Researcher: What surface does the binder cover on this target, the DUF6504 domain-containing protein from Eubacteriales?

Modeller: It covers a patch of beta strands and adjoining loops, where small hydrophobic side chains lie among polar and positively charged ones. Every structure here, like every gain, loss or tie, is a computational estimate and not a measurement.

Researcher: The target sequence is MSKLIDKPIKVQVSGTLNASIPNPVAFRYRDSTFAIRVVEEWKDTGEWWNDEAEKIFYRVAAASPPDDDGRAGARLFEIYQDTRTKRWYLYKAYD

The starting binder, a 79-residue minibinder, is PSKAEKLFAQFLAAAKKLEQATSDEDENKAISEIFKIYSRAFESADDDDDEDDADLIIVNIMAELFPSAIWKALDRRNQ

The predicted pose of the binder on its target:
Amino acid sequence: MSKLIDKPIKVQVSGTLNASIPNPVAFRYRDSTFAIRVVEEWKDTGEWWNDEAEKIFYRVAAASPPDDDGRAGARLFEIYQDTRTKRWYLYKAYD
Amino acid sequence: PSKAEKLFAQFLAAAKKLEQATSDEDENKAISEIFKIYSRAFESADDDDDEDDADLIIVNIMAELFPSAIWKALDRRNQ
Repeated sequence: MSKLIDKPIKVQVSGTLNASIPNPVAFRYRDSTFAIRVVEEWKDTGEWWNDEAEKIFYRVAAASPPDDDGRAGARLFEIYQDTRTKRWYLYKAYD
Repeated sequence: PSKAEKLFAQFLAAAKKLEQATSDEDENKAISEIFKIYSRAFESADDDDDEDDADLIIVNIMAELFPSAIWKALDRRNQ
């Protein structure tokens, strides 16, 4: 089951000089910070005929701090970067 | 020392506690501390026009270390 979100987020990328695509390492959403592990990446060309920019999608495991019960875990998300604006978005969450 | 330097010292101390933790309780405390410290560093970078180049380097070093530290701890737990 997944839920579409499509909201802007702040993403920290790795400073390592690997040339092909950004390497996201952390993001913030709703005042929470998440540690990223990238599971998969792909490009989506979009609707170029409607002036939609290419996006780079990342399926990520996102770790959050332990809760009050001491449970620590990760959720699966999709995030993307709009390659024209360089802005990042949280696309969907998996449960 | 700068705000970034103070946060980095705190970050390294918390990372050492995480590495040395022998119980889930101590591990969770260290993980939570690392998240709090990194979140403050992340917010500061987002806020600023105040760029000392050294401060930006420090924040970028923390960004490289943060996901490694967290995921290493989570991976140990799931082995």

How do they meet?

Modeller: Through the binder's second and third helices. Helix 2 reaches from the target loop around P66 to the strands carrying K10 and R28, while helix 3 runs from target Q12 toward R37. Substitutions always name binder residues, and each step is compared with the current lead, initially the starting design.

Researcher: Take F35I first. What happens?

Modeller: Binder F35 rests against target T33, A63, S64 and P65. The substitution is predicted to weaken binding greatly. No reliable bound arrangement emerges, so I can only infer that a shorter, branched side chain cannot replace the flat ring.

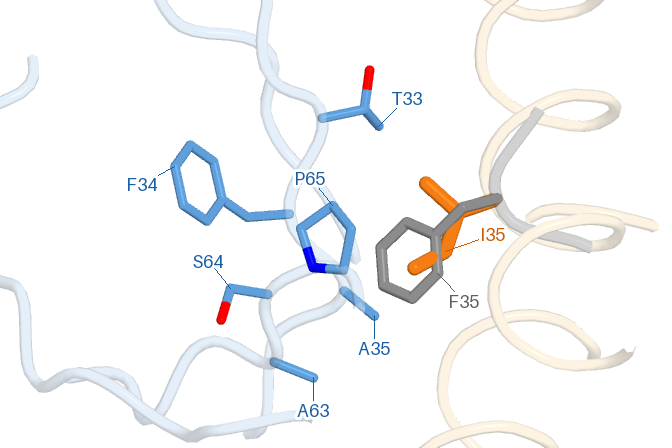
F35I beside target T33, A63, S64 and P65, with the old side chain gray, the new one orange and target residues blue. Dashes in these pictures mark polar contacts in a single prediction; the text follows the consensus of the predictions, so the two can differ.

Researcher: What about F35E, D46A and R77Y together?

Modeller: Besides F35, this replaces D46, which forms a salt bridge with target K10, and R77, which only grazes target G70 and A72. The set is predicted to be highly deleterious. The binder's placement becomes uncertain. Putting charge in the ring's place and removing an ion pair could both hurt, but their effects cannot be separated.

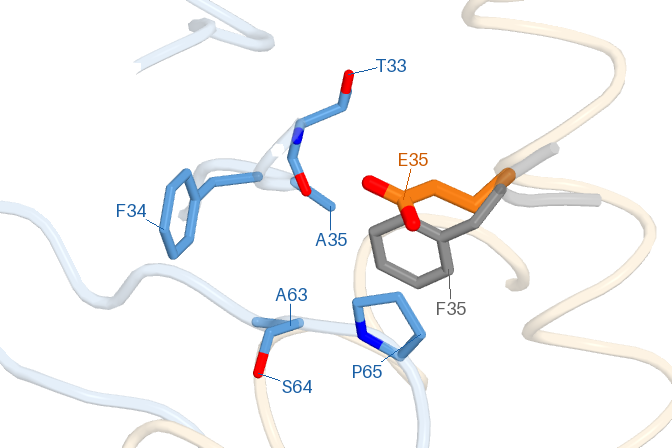
F35E near target T33, A63, S64 and P65, with the variant laid onto the earlier design's pose.

Researcher: And S32N, E64T and W71F?

Modeller: S32 skims target P65 and P66, and E64 hydrogen-bonds to target S14 and the G15 backbone. W71 lies across target A35, I36, R37, A61, A62, A63 and A74, with a hydrogen bond to the A35 backbone. The combination is predicted to be neutral, so the lead stays. N32 remains marginal and T64 keeps the bond to S14. F71 loses the backbone bond but covers much of the same patch, which may be enough.

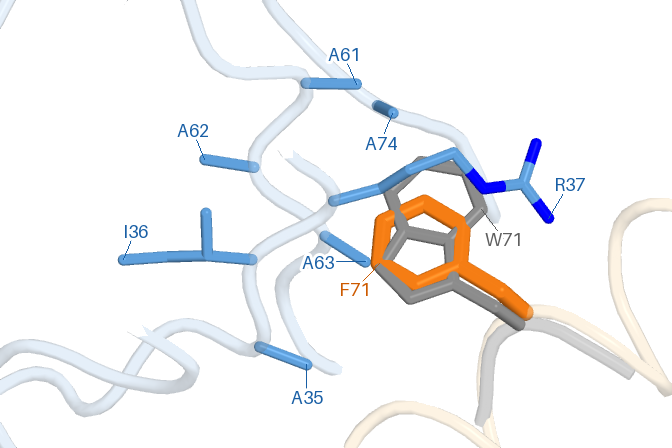
W71F against target A35, I36, R37, A61 and A63.

Researcher: How does E43F fare?

Modeller: E43 lies against target R28 and forms a salt bridge with it. Phenylalanine is predicted to impair binding severely. It still touches R28 but cannot pair with its charge, and neighbouring binder F42 loses target V11, F27 and R28. Disturbing that neighbour may matter as much as losing the ion pair.

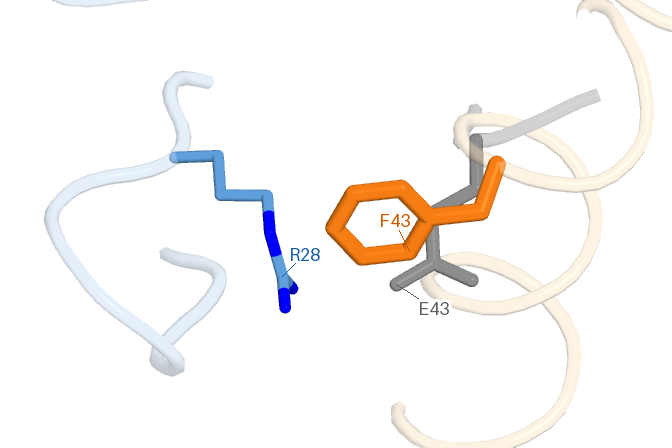
E43F next to target R28.

Researcher: Suppose the step is F35L, Y38Q and P67L.

Modeller: F35 sits between target T33 and P65, Y38 rests on target A26 and T33, and P67 meets target V25. Together these are predicted to weaken binding sharply. Q38 and L67 keep the same partners, but L35 gives up T33 and A63 and picks up A35. Binder N28 and S39 lose hydrogen bonds, and I31 leaves target P66. Helix 2 may be seated less well, though no single substitution can be blamed.

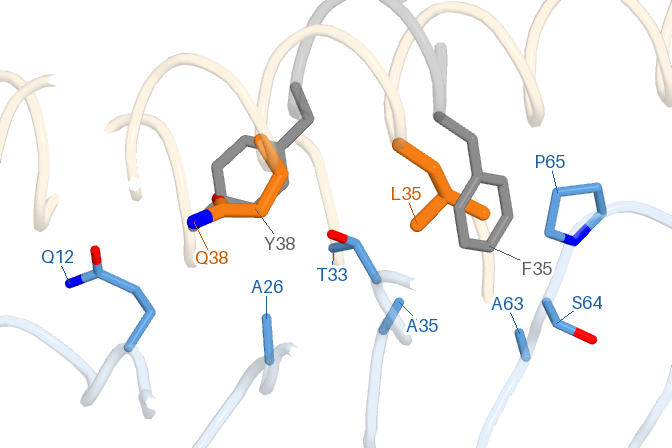
F35L and Y38Q with target A26, T33, A35, A63, S64 and P65.

Researcher: What do I31M, S39K and D75N do?

Modeller: I31 touches target P66, S39 hydrogen-bonds to target T33, and D75 pairs with target R37. They are predicted to be strongly deleterious as a group. M31 keeps P66, but K39 bonds to the backbone of target D31 instead of T33, and N75 hardly reaches R37. Binder F42 and E43 also stop packing against target R28. Adding positive charge and removing negative charge plausibly suits this arginine-bearing surface poorly.

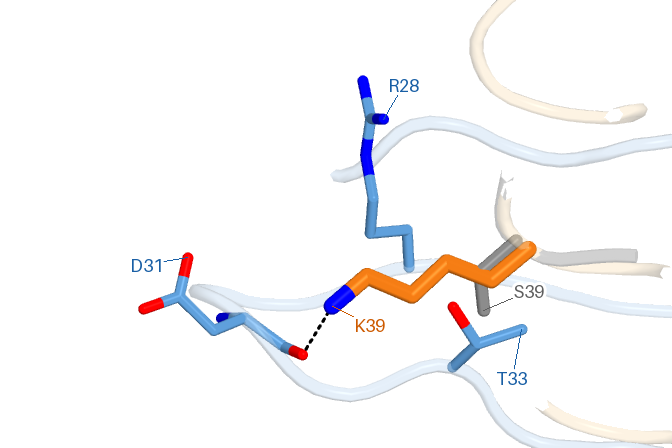
S39K near target R28, D31 and T33.

Researcher: What about F42W alone?

Modeller: F42 spans target K10, V11, Q12, A26, F27 and R28. Tryptophan is predicted to strengthen binding, and this becomes the current lead. W42 keeps all those partners and adds T33, while binder W71 gains a hydrogen bond to the target I36 backbone. The broader ring probably covers the strands more fully. Binder E43 loses its salt bridge with R28, so that pairing appears dispensable here.

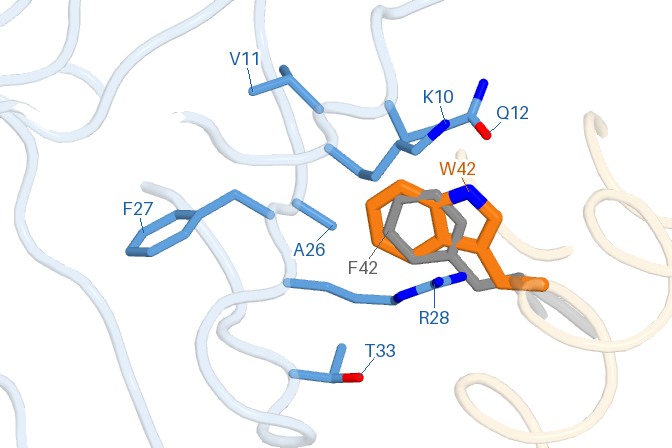
F42W over target K10, V11, Q12, A26, F27, R28 and T33.

Researcher: With W42 in place, how do S32G, F35Y and W71Q compare?

Modeller: S32 is peripheral, whereas F35 and W71 lie broadly against the target, on either side of its A63. The trio is predicted to impair binding heavily. There is no dependable bound structure to inspect. Glycine may destabilize the helix, tyrosine adds a hydroxyl to accommodate, and glutamine removes a ring, so any could contribute.

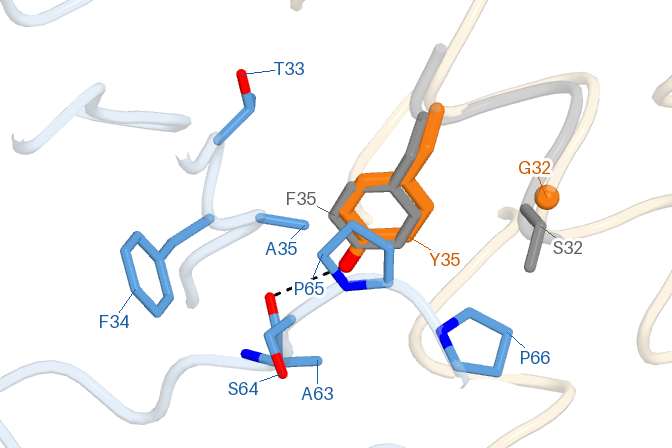
F35Y and S32G near target T33, A63, S64, P65 and P66.

Researcher: And D75Q?

Modeller: D75 makes the salt bridge to target R37. This substitution is predicted to weaken binding. Q75 only brushes R37, and binder W71 loses its bond to the target I36 backbone. As with asparagine earlier, a neutral amide fails to hold the arginine, suggesting that the charge matters.

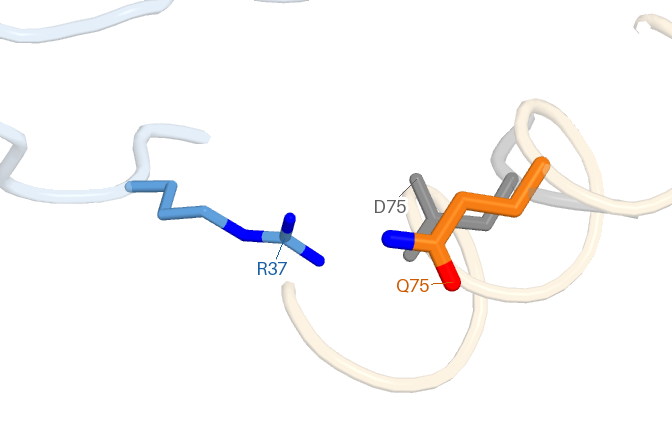
D75Q beside target R37.

Researcher: How about Y38F, E64H and R77E?

Modeller: Y38 covers target A26 and T33, E64 bonds to target S14 and G15, and R77 is at the fringe. The step is predicted to be deleterious. F38 keeps its partners, H64 loses the hydrogen bonds, E77 makes no lasting contact, and binder F66 leaves target T33. These changes do not single out a cause.

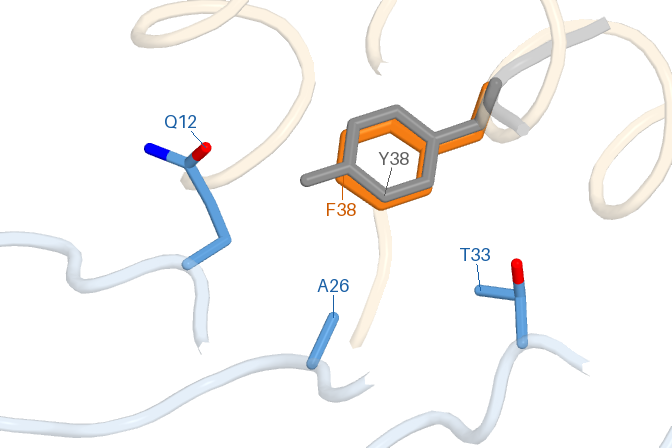
Y38F with target Q12, A26 and T33.

Researcher: What follows from N28V, F35E and A63L?

Modeller: Binder N28 touches target P66 and G70 and bonds to the G70 backbone, F35 lies by target P65, and binder A63 meets target Q12. Replacing them is predicted to weaken binding drastically. The complex cannot be modelled with confidence. Glutamate again displaces the ring at 35, a plausible cause, but the lost hydrogen-bonding group and the bulkier leucine may contribute.

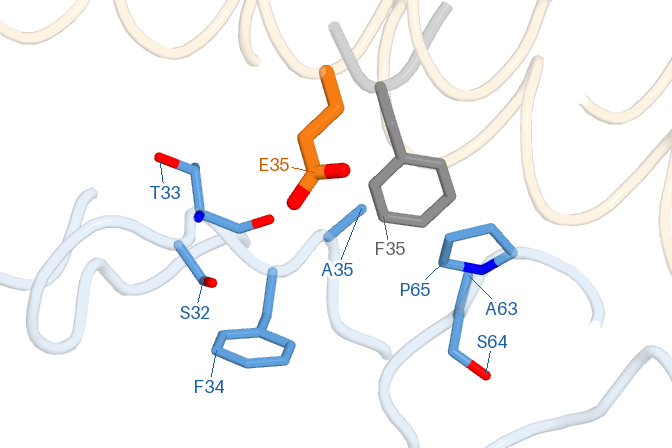
F35E among target T33, A35, A63, S64 and P65.

Researcher: What does W71T do by itself?

Modeller: In the current lead, W71 spreads from target A35 to A74 and bonds to the A35 and I36 backbones. Threonine is predicted to be very deleterious. It reaches only R37, and binder F35 and F66 both lose target T33. A small side chain probably leaves this alanine-rich patch uncovered and loosens nearby packing.

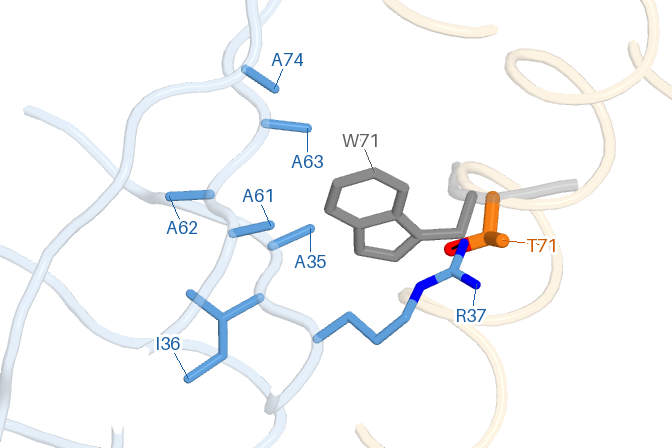
W71T facing target A35, I36, R37, A61, A63 and A74.

Researcher: And F35M, W42M and E64H?

Modeller: F35 and W42 flank target T33, with W42 extending to K10 and R28, while E64 bonds to the target's S14 loop. This set is predicted to impair binding substantially. M35 retains only A63 and P65, M42 scarcely meets R28, and H64 just grazes S14. Flexible methionines seem poor replacements for broad rings, although the substitutions are not isolated.

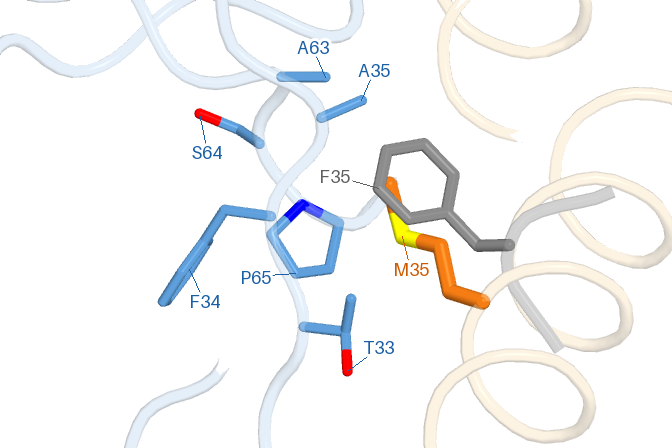
F35M near target T33, A63, S64 and P65.

Researcher: What of I31Y, F66N and W71Y?

Modeller: I31 touches target P66, binder F66 lies on target A26, T33 and A35, and W71 covers the patch beside target R37. They are predicted to weaken binding by a wide margin. No trustworthy pose results, so contacts offer no explanation. Replacing the hydrophobic ring at 66 with a small polar group is one candidate.

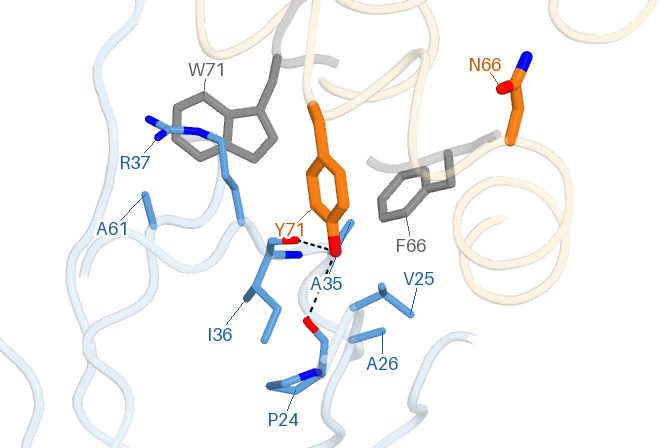
W71Y and F66N with target V25, A26, A35, I36, R37 and A61.

Researcher: How do I31M, E64T and P67A fare?

Modeller: I31 meets target P66, E64 bonds to target S14 and G15, and P67 rests on target V25. The combination is predicted to improve binding, and it becomes the current lead. M31 and A67 keep the same partners, while T64 only lightly touches S14, G15 and V25. Binder N60 gains a hydrogen bond to the target V13 backbone and binder F66 gains target F34, though W71 loses its I36 bond. Removing proline may let helix 3 settle better, but the credit belongs to the set.

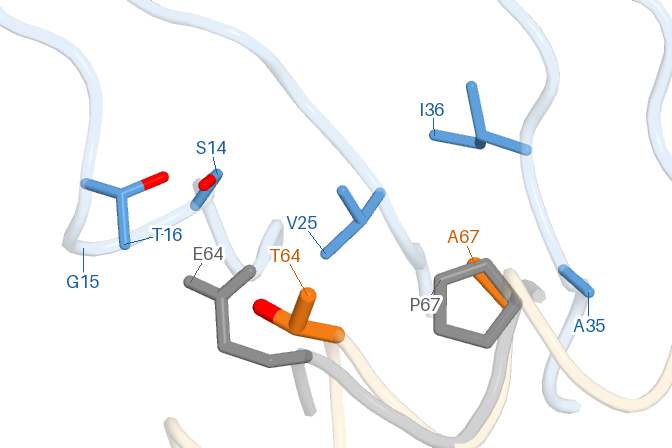
E64T and P67A near target S14, G15 and V25.

Researcher: And W71F alone, on that lead?

Modeller: W71 now covers target A35, I36, R37, A61, A63 and A74 and bonds to the A35 backbone. Phenylalanine is predicted to leave binding about unchanged, so W71 stays. F71 keeps all that packing without the hydrogen bond, suggesting that the ring's coverage matters more than the bond.

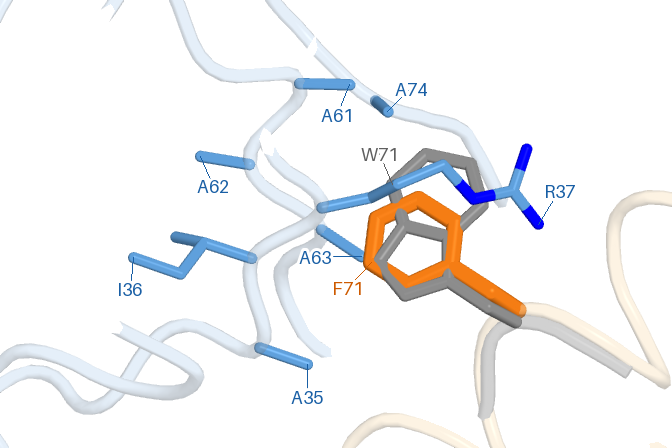
W71F over target A35, I36, R37, A61, A63 and A74.

Researcher: Which design comes out best overall?

Modeller: The one carrying I31M, F42W, E64T and P67A, which is predicted to bind more strongly than the start and has a confidently modelled interface. Its sequence is PSKAEKLFAQFLAAAKKLEQATSDEDENKAMSEIFKIYSRAWESADDDDDEDDADLIIVNIMATLFASAIWKALDRRNQ

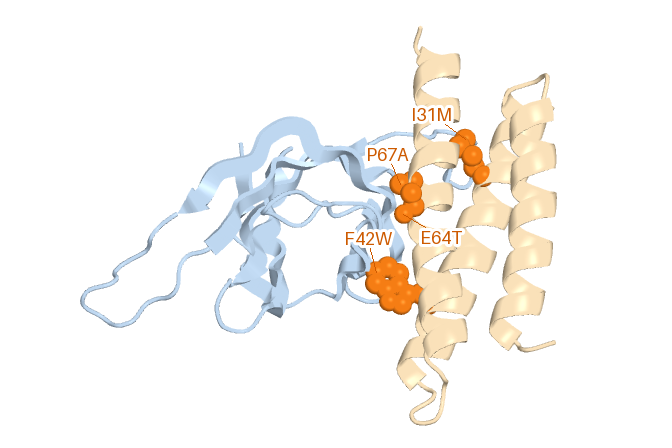
The final complex, with the target pale blue, the binder pale orange and side chains that differ from the start as orange spheres.

Researcher: So what does this target want from a binder?

Modeller: The predictions favor aromatic rings laid across its strands: phenylalanine at binder position 35 between target T33 and P65, tryptophan at 42 between target K10 and R28, and tryptophan or phenylalanine at 71 over the alanine-rich patch. Binder Y38 and F66 add packing around target A26 and T33, though neither is changed alone.

At the edges, they favor an acid at binder position 75 for target R37, and the best design also pairs binder D46 with target K10 and R28. Methionine at 31, threonine at 64 and alanine at 67 are favored as a group. The predictions argue against replacing F35, putting a small polar side chain at 71, placing phenylalanine at 43, or neutralizing D75.